Researcher: The target is a bacterial 8-oxo-dGTP diphosphatase: MKQIQVAAGIIEENNKVLICQRHQAGEMPLKWEFPGGKIEPKETGPECLQRELWEELSIQASVGRLVSHTRHVYERHGSVAIEVHLFFYQIENYIGEMENNVFEQIRWVSRRELIRYDFLEADLDVVGMLFNGHI

The starting minibinder is: MSEEEREYEEAMEELERVVREYLDSESPEIRRMYREILRLGRELKVPVNNVKSHFALARQSRDGAKVLRAILEELRKLKREMEARRR

The predicted pose of the binder on its target:
Amino acid sequence: MKQIQVAAGIIEENNKVLICQRHQAGEMPLKWEFPGGKIEPKETGPECLQRELWEELSIQASVGRLVSHTRHVYERHGSVAIEVHLFFYQIENYIGEMENNVFEQIRWVSRRELIRYDFLEADLDVVGMLFNGHI
Amino acid sequence: MSEEEREYEEAMEELERVVREYLDSESPEIRRMYREILRLGRELKVPVNNVKSHFALARQSRDGAKVLRAILEELRKLKREMEARRR
Repeated sequence: MKQIQVAAGIIEENNKVLICQRHQAGEMPLKWEFPGGKIEPKETGPECLQRELWEELSIQASVGRLVSHTRHVYERHGSVAIEVHLFFYQIENYIGEMENNVFEQIRWVSRRELIRYDFLEADLDVVGMLFNGHI
Repeated sequence: MSEEEREYEEAMEELERVVREYLDSESPEIRRMYREILRLGRELKVPVNNVKSHFALARQSRDGAKVLRAILEELRKLKREMEARRR
């Protein structure tokens, strides 16, 4: 089973959380997720998240504490299953004007509104924790 | 009925079947909230996996009724918003 590690950021301002819709072209099209990406060799989760948030949103983020670590297995027809380890970090603050460089769209939504969005299955545990104030 | 609608209905029916397995141990108030959330979820086309995940969270919570009431409140709010947009 192939393994990858992903860092994702919980960015919250004015009681709203940033959520991002995957592009129509690509895997899992139009599903919602938290911004982030694959942790590369020789970088930490926080370093990955800083790089990814700059690339995806044009912000310089101060990455805070790890708030959740989840595991999800993606099964593919006739292919090796992929095990994803997701590391979710709270973003303490950021500088720069946020821009959408890669997503179909980005939205600021209240924690309760998260239930309305079609998230990647791998993100659903964190969505539930945010909804209920557990993190 | 389109293929997407059929798939949605099948997924919701499966979720309802799973929920039924544990409703017998719940109070009448709790059972009513589960049923109302499922009804509103169908009406509003809420993503089935979100409903399923939030139900699981309610079952794990020390105050599952509070979780269910929060879900129901949000779905009712969504319904009011959608009705306002149709005008």

Modeller: All the structures and outcomes here come from computation, and none reflects a measured affinity.

Researcher: What does K77I do? The binder's K77, in helix 4, sits near the target's R116, positive beside positive.

Modeller: The candidate is predicted to bind more weakly, so the starting design remains the reference. I77 only grazes R116. Removing the like charge sounds helpful, and the contacts don't explain why it isn't.

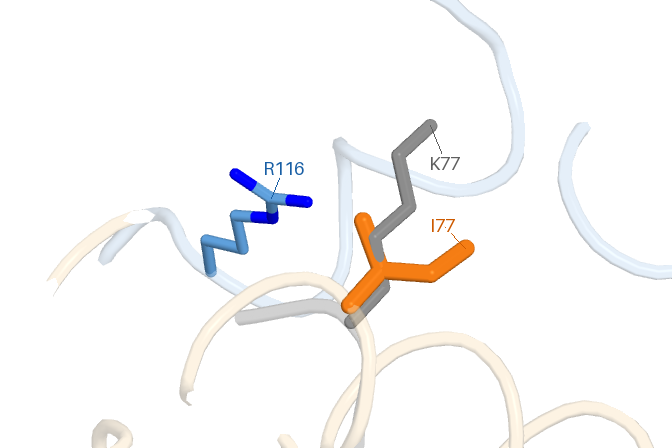
K77I beside the target's R116, with the old side chain gray, the new one orange and target residues blue. The close-ups each come from a single predicted structure, whose polar contacts are dashed; only those that persist from model to model count as bonds in the text.

Researcher: What about V46I? This loop valine only brushes the target's I115.

Modeller: Tighter binding is predicted, and this candidate becomes the reference. I46 itself has no lasting contact with the target, but its surroundings change. The binder's H54 gains a hydrogen bond to the I115 backbone and L57 meets the target's F131, while H54 leaves F131 and N50 loses its packing against I115. The benefit may be indirect, with the larger side chain adjusting how the loop sits.

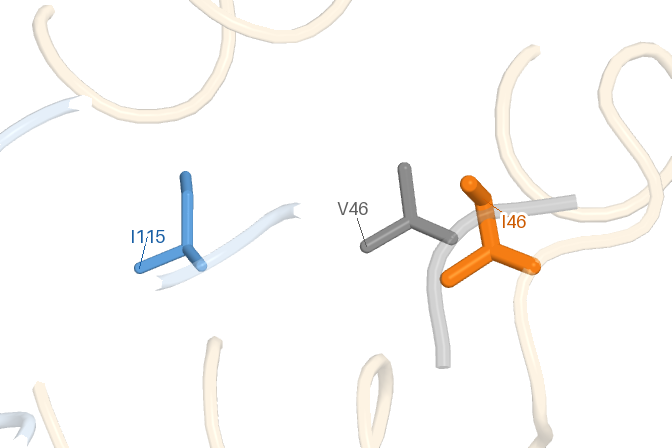
V46I with the target's I115.

Researcher: And S53I, in helix 3, where serine rests against the target's L124?

Modeller: That is predicted to bind far more weakly. Isoleucine still touches L124, so the contacts alone don't account for it. A bulky, branched side chain may fit poorly here, even opposite a hydrophobic partner.

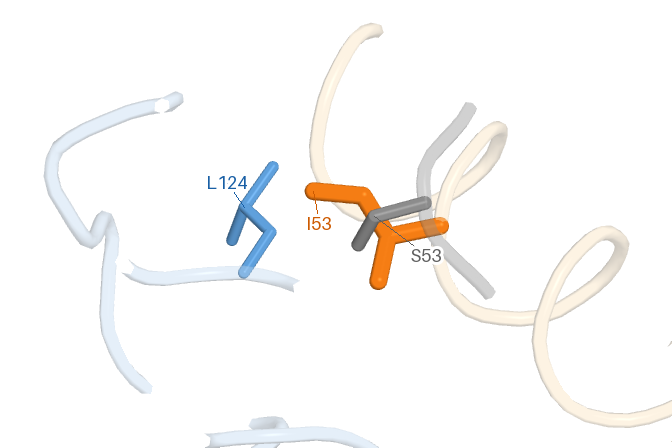
S53I with the target's L124.

Researcher: V67E puts a charge in helix 4, where valine makes only glancing contact with the target's F131 and N132. How does it fare?

Modeller: It is predicted to bind more tightly, and the reference now carries both V46I and V67E. E67 lies against N132 and hydrogen-bonds to the target's N132 and H134. A carboxylate probably suits these polar partners, which valine's side chain cannot bond with. Elsewhere, the binder's E73 gains a salt bridge to R112, N50 returns to I115, and H54 trades its backbone hydrogen bond for contact with F131.

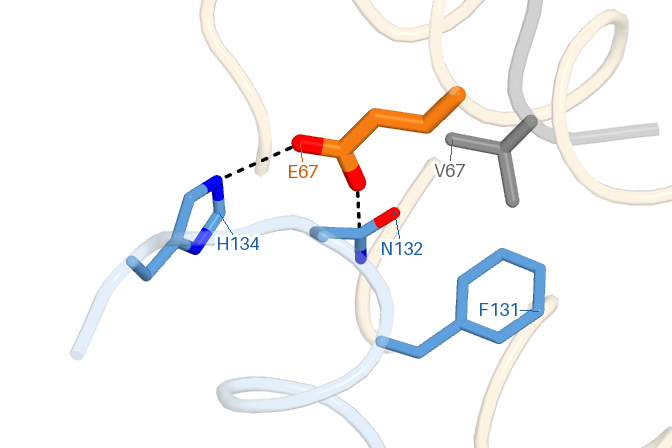
V67E with the target's F131, N132 and H134.

Researcher: What happens with N50M? In helix 3, N50 nestles against the target's I115 and hydrogen-bonds to the backbone of I115 and Y117.

Modeller: Predicted binding is much weaker. Methionine touches the target's I115 and F119, but both hydrogen bonds are gone. The likely lesson is that these backbone groups need a polar partner, and hydrophobic contact is no substitute.

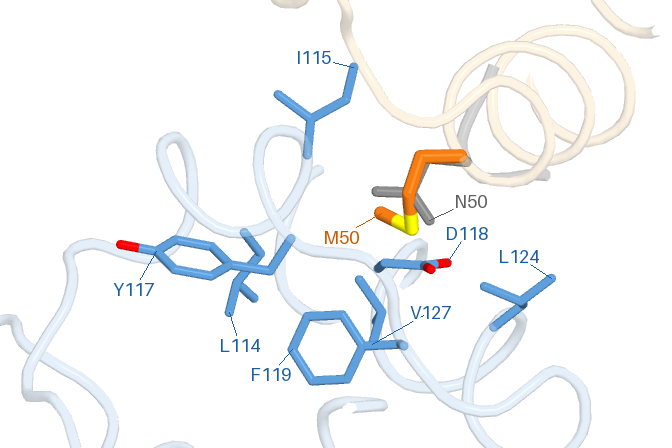
N50M among target residues including I115, Y117 and F119.

Researcher: R62E reverses a charge in a binder loop, at a residue with no persistent target contact. Does it matter?

Modeller: The candidate is predicted to bind about as tightly as the reference, which stays in place. E62 doesn't engage the target either, which probably explains the tolerance.

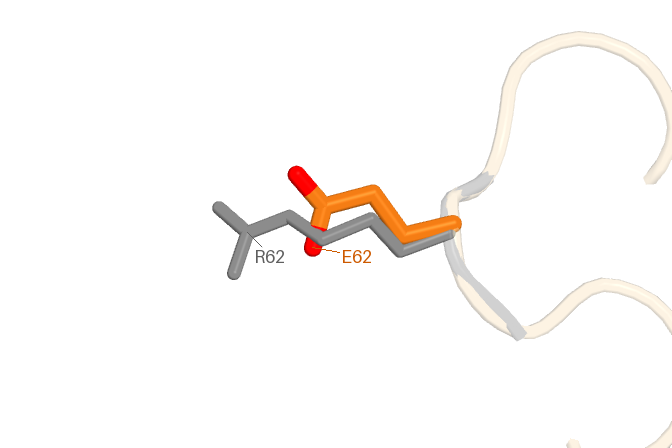
R62E, with no target residue near enough to be drawn.

Researcher: How about P47A? This loop proline lies against the target's R116, Y117 and D118.

Modeller: It is predicted to bind far more weakly. The variant has no reliable placement on the target, so there are no new contacts to interpret. Proline plausibly does two jobs, fitting its ring against that stretch and holding the binder's loop in shape.

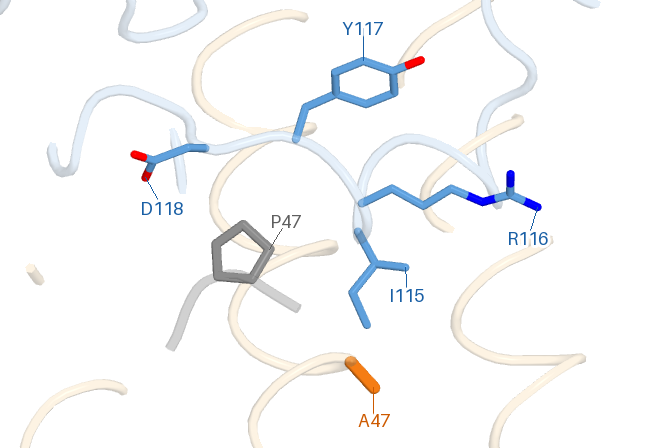
P47A, laid onto the earlier design's pose, with the target's I115, R116, Y117 and D118.

Researcher: What does E67G do, given that E67 hydrogen-bonds to the target's N132 and H134?

Modeller: Much weaker binding is predicted. Glycine makes no stable contact, the binder shifts, and its N50 loses the hydrogen bond to Y117. This supports the idea that glutamate secures this end of the interface, though glycine may also loosen helix 4.

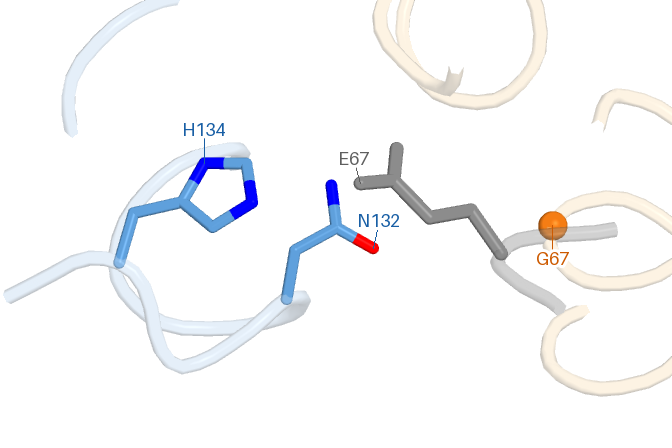
E67G with the target's N132 and H134.

Researcher: And N49L, in helix 3, where asparagine just skims the target's L124?

Modeller: Predicted binding is essentially unchanged, so the mutation isn't carried forward. Leucine settles against the target's E121, and the binder's E74 and E81 now lie near the similarly charged E113. A hydrophobic side chain probably gains little from an acidic neighbour.

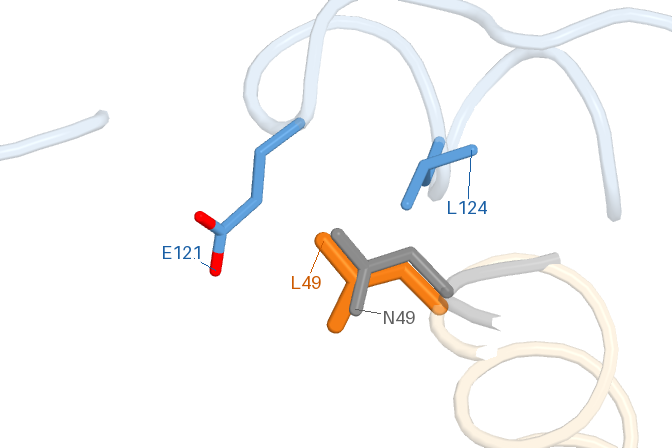
N49L with the target's E121 and L124.

Researcher: H54 in helix 3 contacts the target's I115 and F131, both hydrophobic. What comes of H54M?

Modeller: This one is predicted to bind more weakly. Methionine keeps I115 but loses F131, and the binder repositions. Its I46 and L75 pick up contacts, while L57 leaves the target's G128 and I71 leaves F131. Histidine's compact ring may fit between the two partners in a way a flexible chain doesn't.

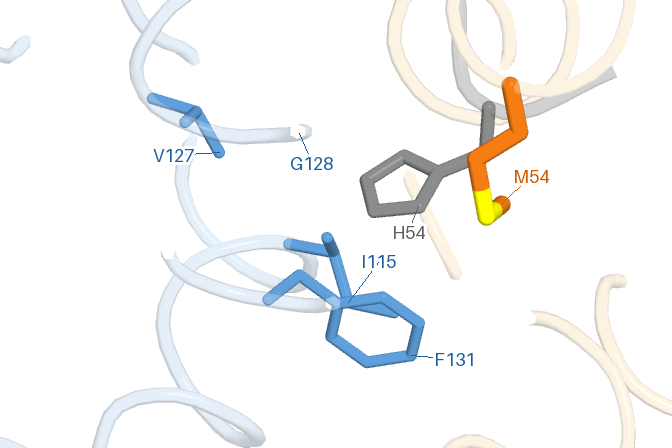
H54M with the target's I115, V127, G128 and F131.

Researcher: What about N50W, replacing the asparagine that bonds to the target's backbone at I115 and Y117?

Modeller: The prediction is for far weaker binding, with no dependable arrangement of the complex. Like methionine, tryptophan lacks the small amide that can both donate and accept hydrogen bonds, and its bulk probably adds crowding.

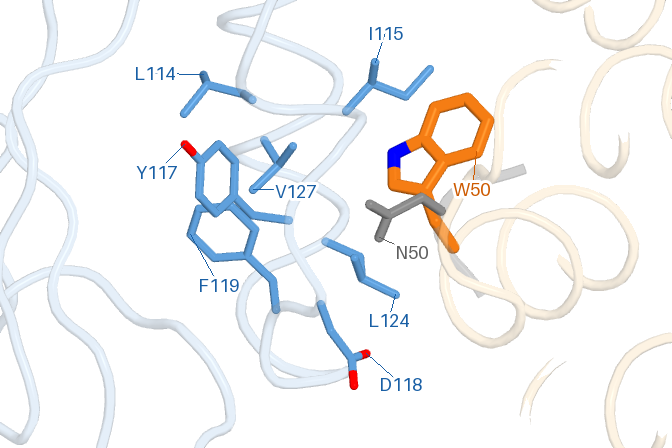
N50W among target residues including I115, Y117 and F119.

Researcher: How does P47E fare, with glutamate where proline meets the target's R116, Y117 and D118?

Modeller: It is predicted to bind much more weakly. E47 touches the same residues and adds a backbone-to-backbone hydrogen bond with I115, but brings its negative charge close to D118. The binder moves, and helix 3 loses contacts with the target's L124, I115 and G128. Repulsion may contribute, but since alanine also fares badly, losing proline's shape and rigidity is the likelier shared cause.

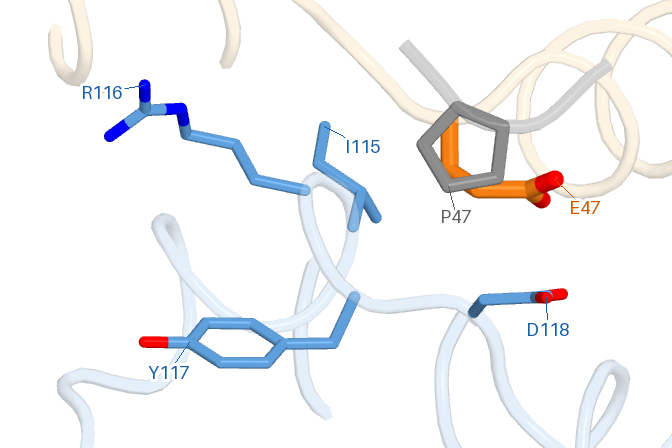
P47E with the target's I115, R116, Y117 and D118.

Researcher: And E74L? In helix 4, E74 leans against the target's R112 and F131 and forms a salt bridge with R116.

Modeller: Binding is predicted to be far weaker, and how the variant would sit is uncertain. Leucine cannot make the salt bridge, and it is probably a poor neighbour for two arginines, whatever it might offer F131.

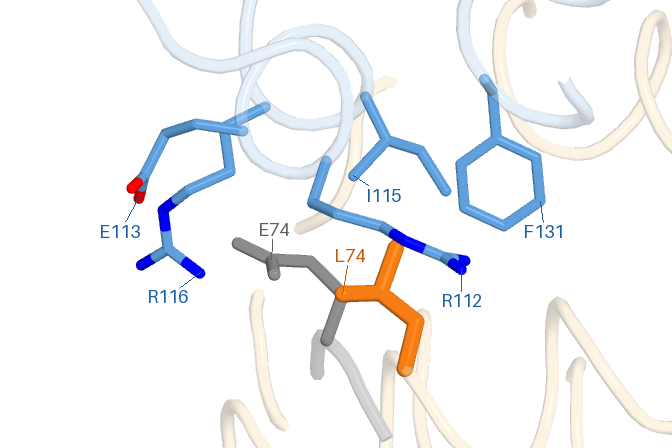
E74L among target residues including R112, R116 and F131.

Researcher: Further along helix 4, E81 also forms a salt bridge with the target's R116. What does E81H do?

Modeller: That candidate is predicted to bind much more weakly. Histidine keeps no regular contact with the target. Losing the charge pair is the likely cause, suggesting that E74 alone doesn't satisfy R116.

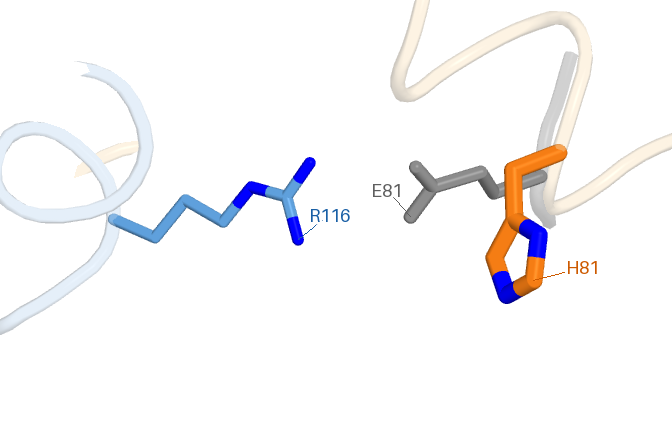
E81H with the target's R116.

Researcher: H54F swaps one ring for another at the binder position touching the target's I115 and F131. What is the result?

Modeller: Far weaker binding is predicted. Phenylalanine, like methionine, retains I115 but not F131. The binder's E74 also leaves F131, and N50 loses its packing against I115. Being aromatic seems insufficient, and histidine's smaller size or its polarity may be what counts.

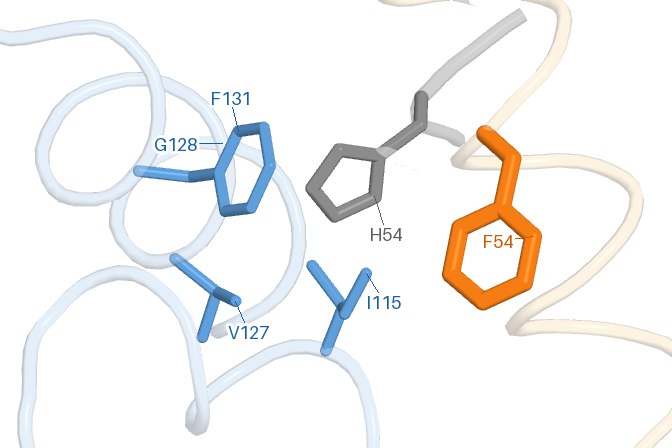
H54F with the target's I115, V127, G128 and F131.

Researcher: What about E81K, which reverses the charge of the glutamate paired with the target's R116?

Modeller: It is predicted to bind more weakly. The salt bridge disappears, and lysine only grazes the target's E113. This again suggests that the position needs an acid. The drop is smaller than with histidine, which the contacts don't clearly explain.

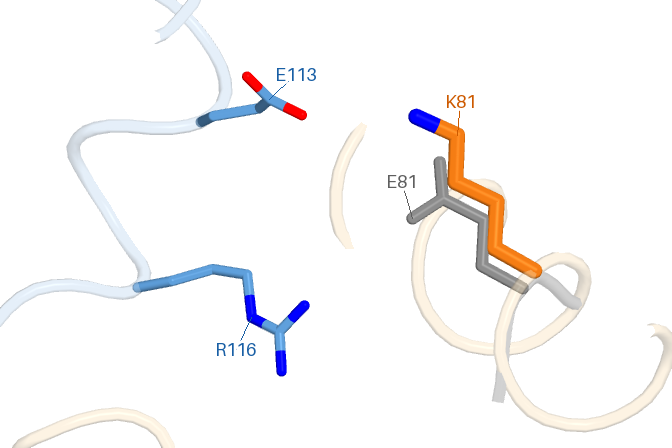
E81K with the target's E113 and R116.

Researcher: Which design comes out best overall?

Modeller: The one carrying V46I and V67E. It is predicted to bind far more tightly than the starting design, with a confidently modelled interface. Its sequence is: MSEEEREYEEAMEELERVVREYLDSESPEIRRMYREILRLGRELKIPVNNVKSHFALARQSRDGAKELRAILEELRKLKREMEARRR

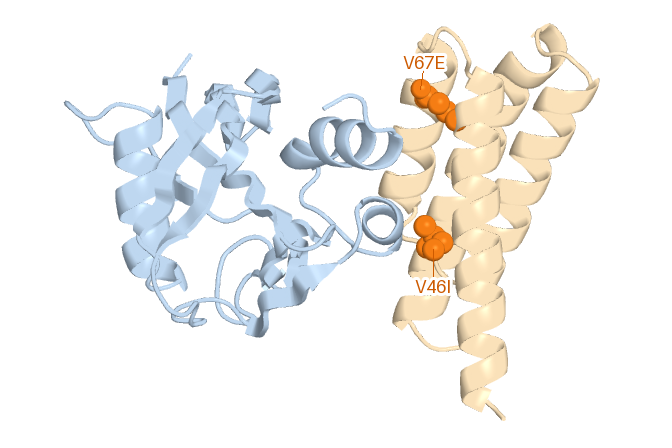
The final complex, with the target pale blue, the binder pale orange and side chains that differ from the start as orange spheres.

Researcher: So what does this target want from a binder?

Modeller: The predictions favor proline at binder position 47 against the target's R116 to D118, and asparagine at 50 to bond with the backbone of I115 and Y117. They prefer histidine at 54, touching both I115 and F131, and a small serine at 53 opposite L124. Helix 4 supplies glutamates: E74 and E81 for the target's R116, and E67 for N132 and H134. Isoleucine at 46 seems to help indirectly. The binder's L57, I71, E73 and L78 also contact the target, but their preferences are untested.

Positions 49 and 62 each tolerate the one mutation tried, while K77 does better than isoleucine despite its like-charged neighbour. The predictions argue against replacing the proline, removing those three glutamates, or putting larger hydrophobic side chains at 50, 53 or 54, even where the target's surface is itself hydrophobic.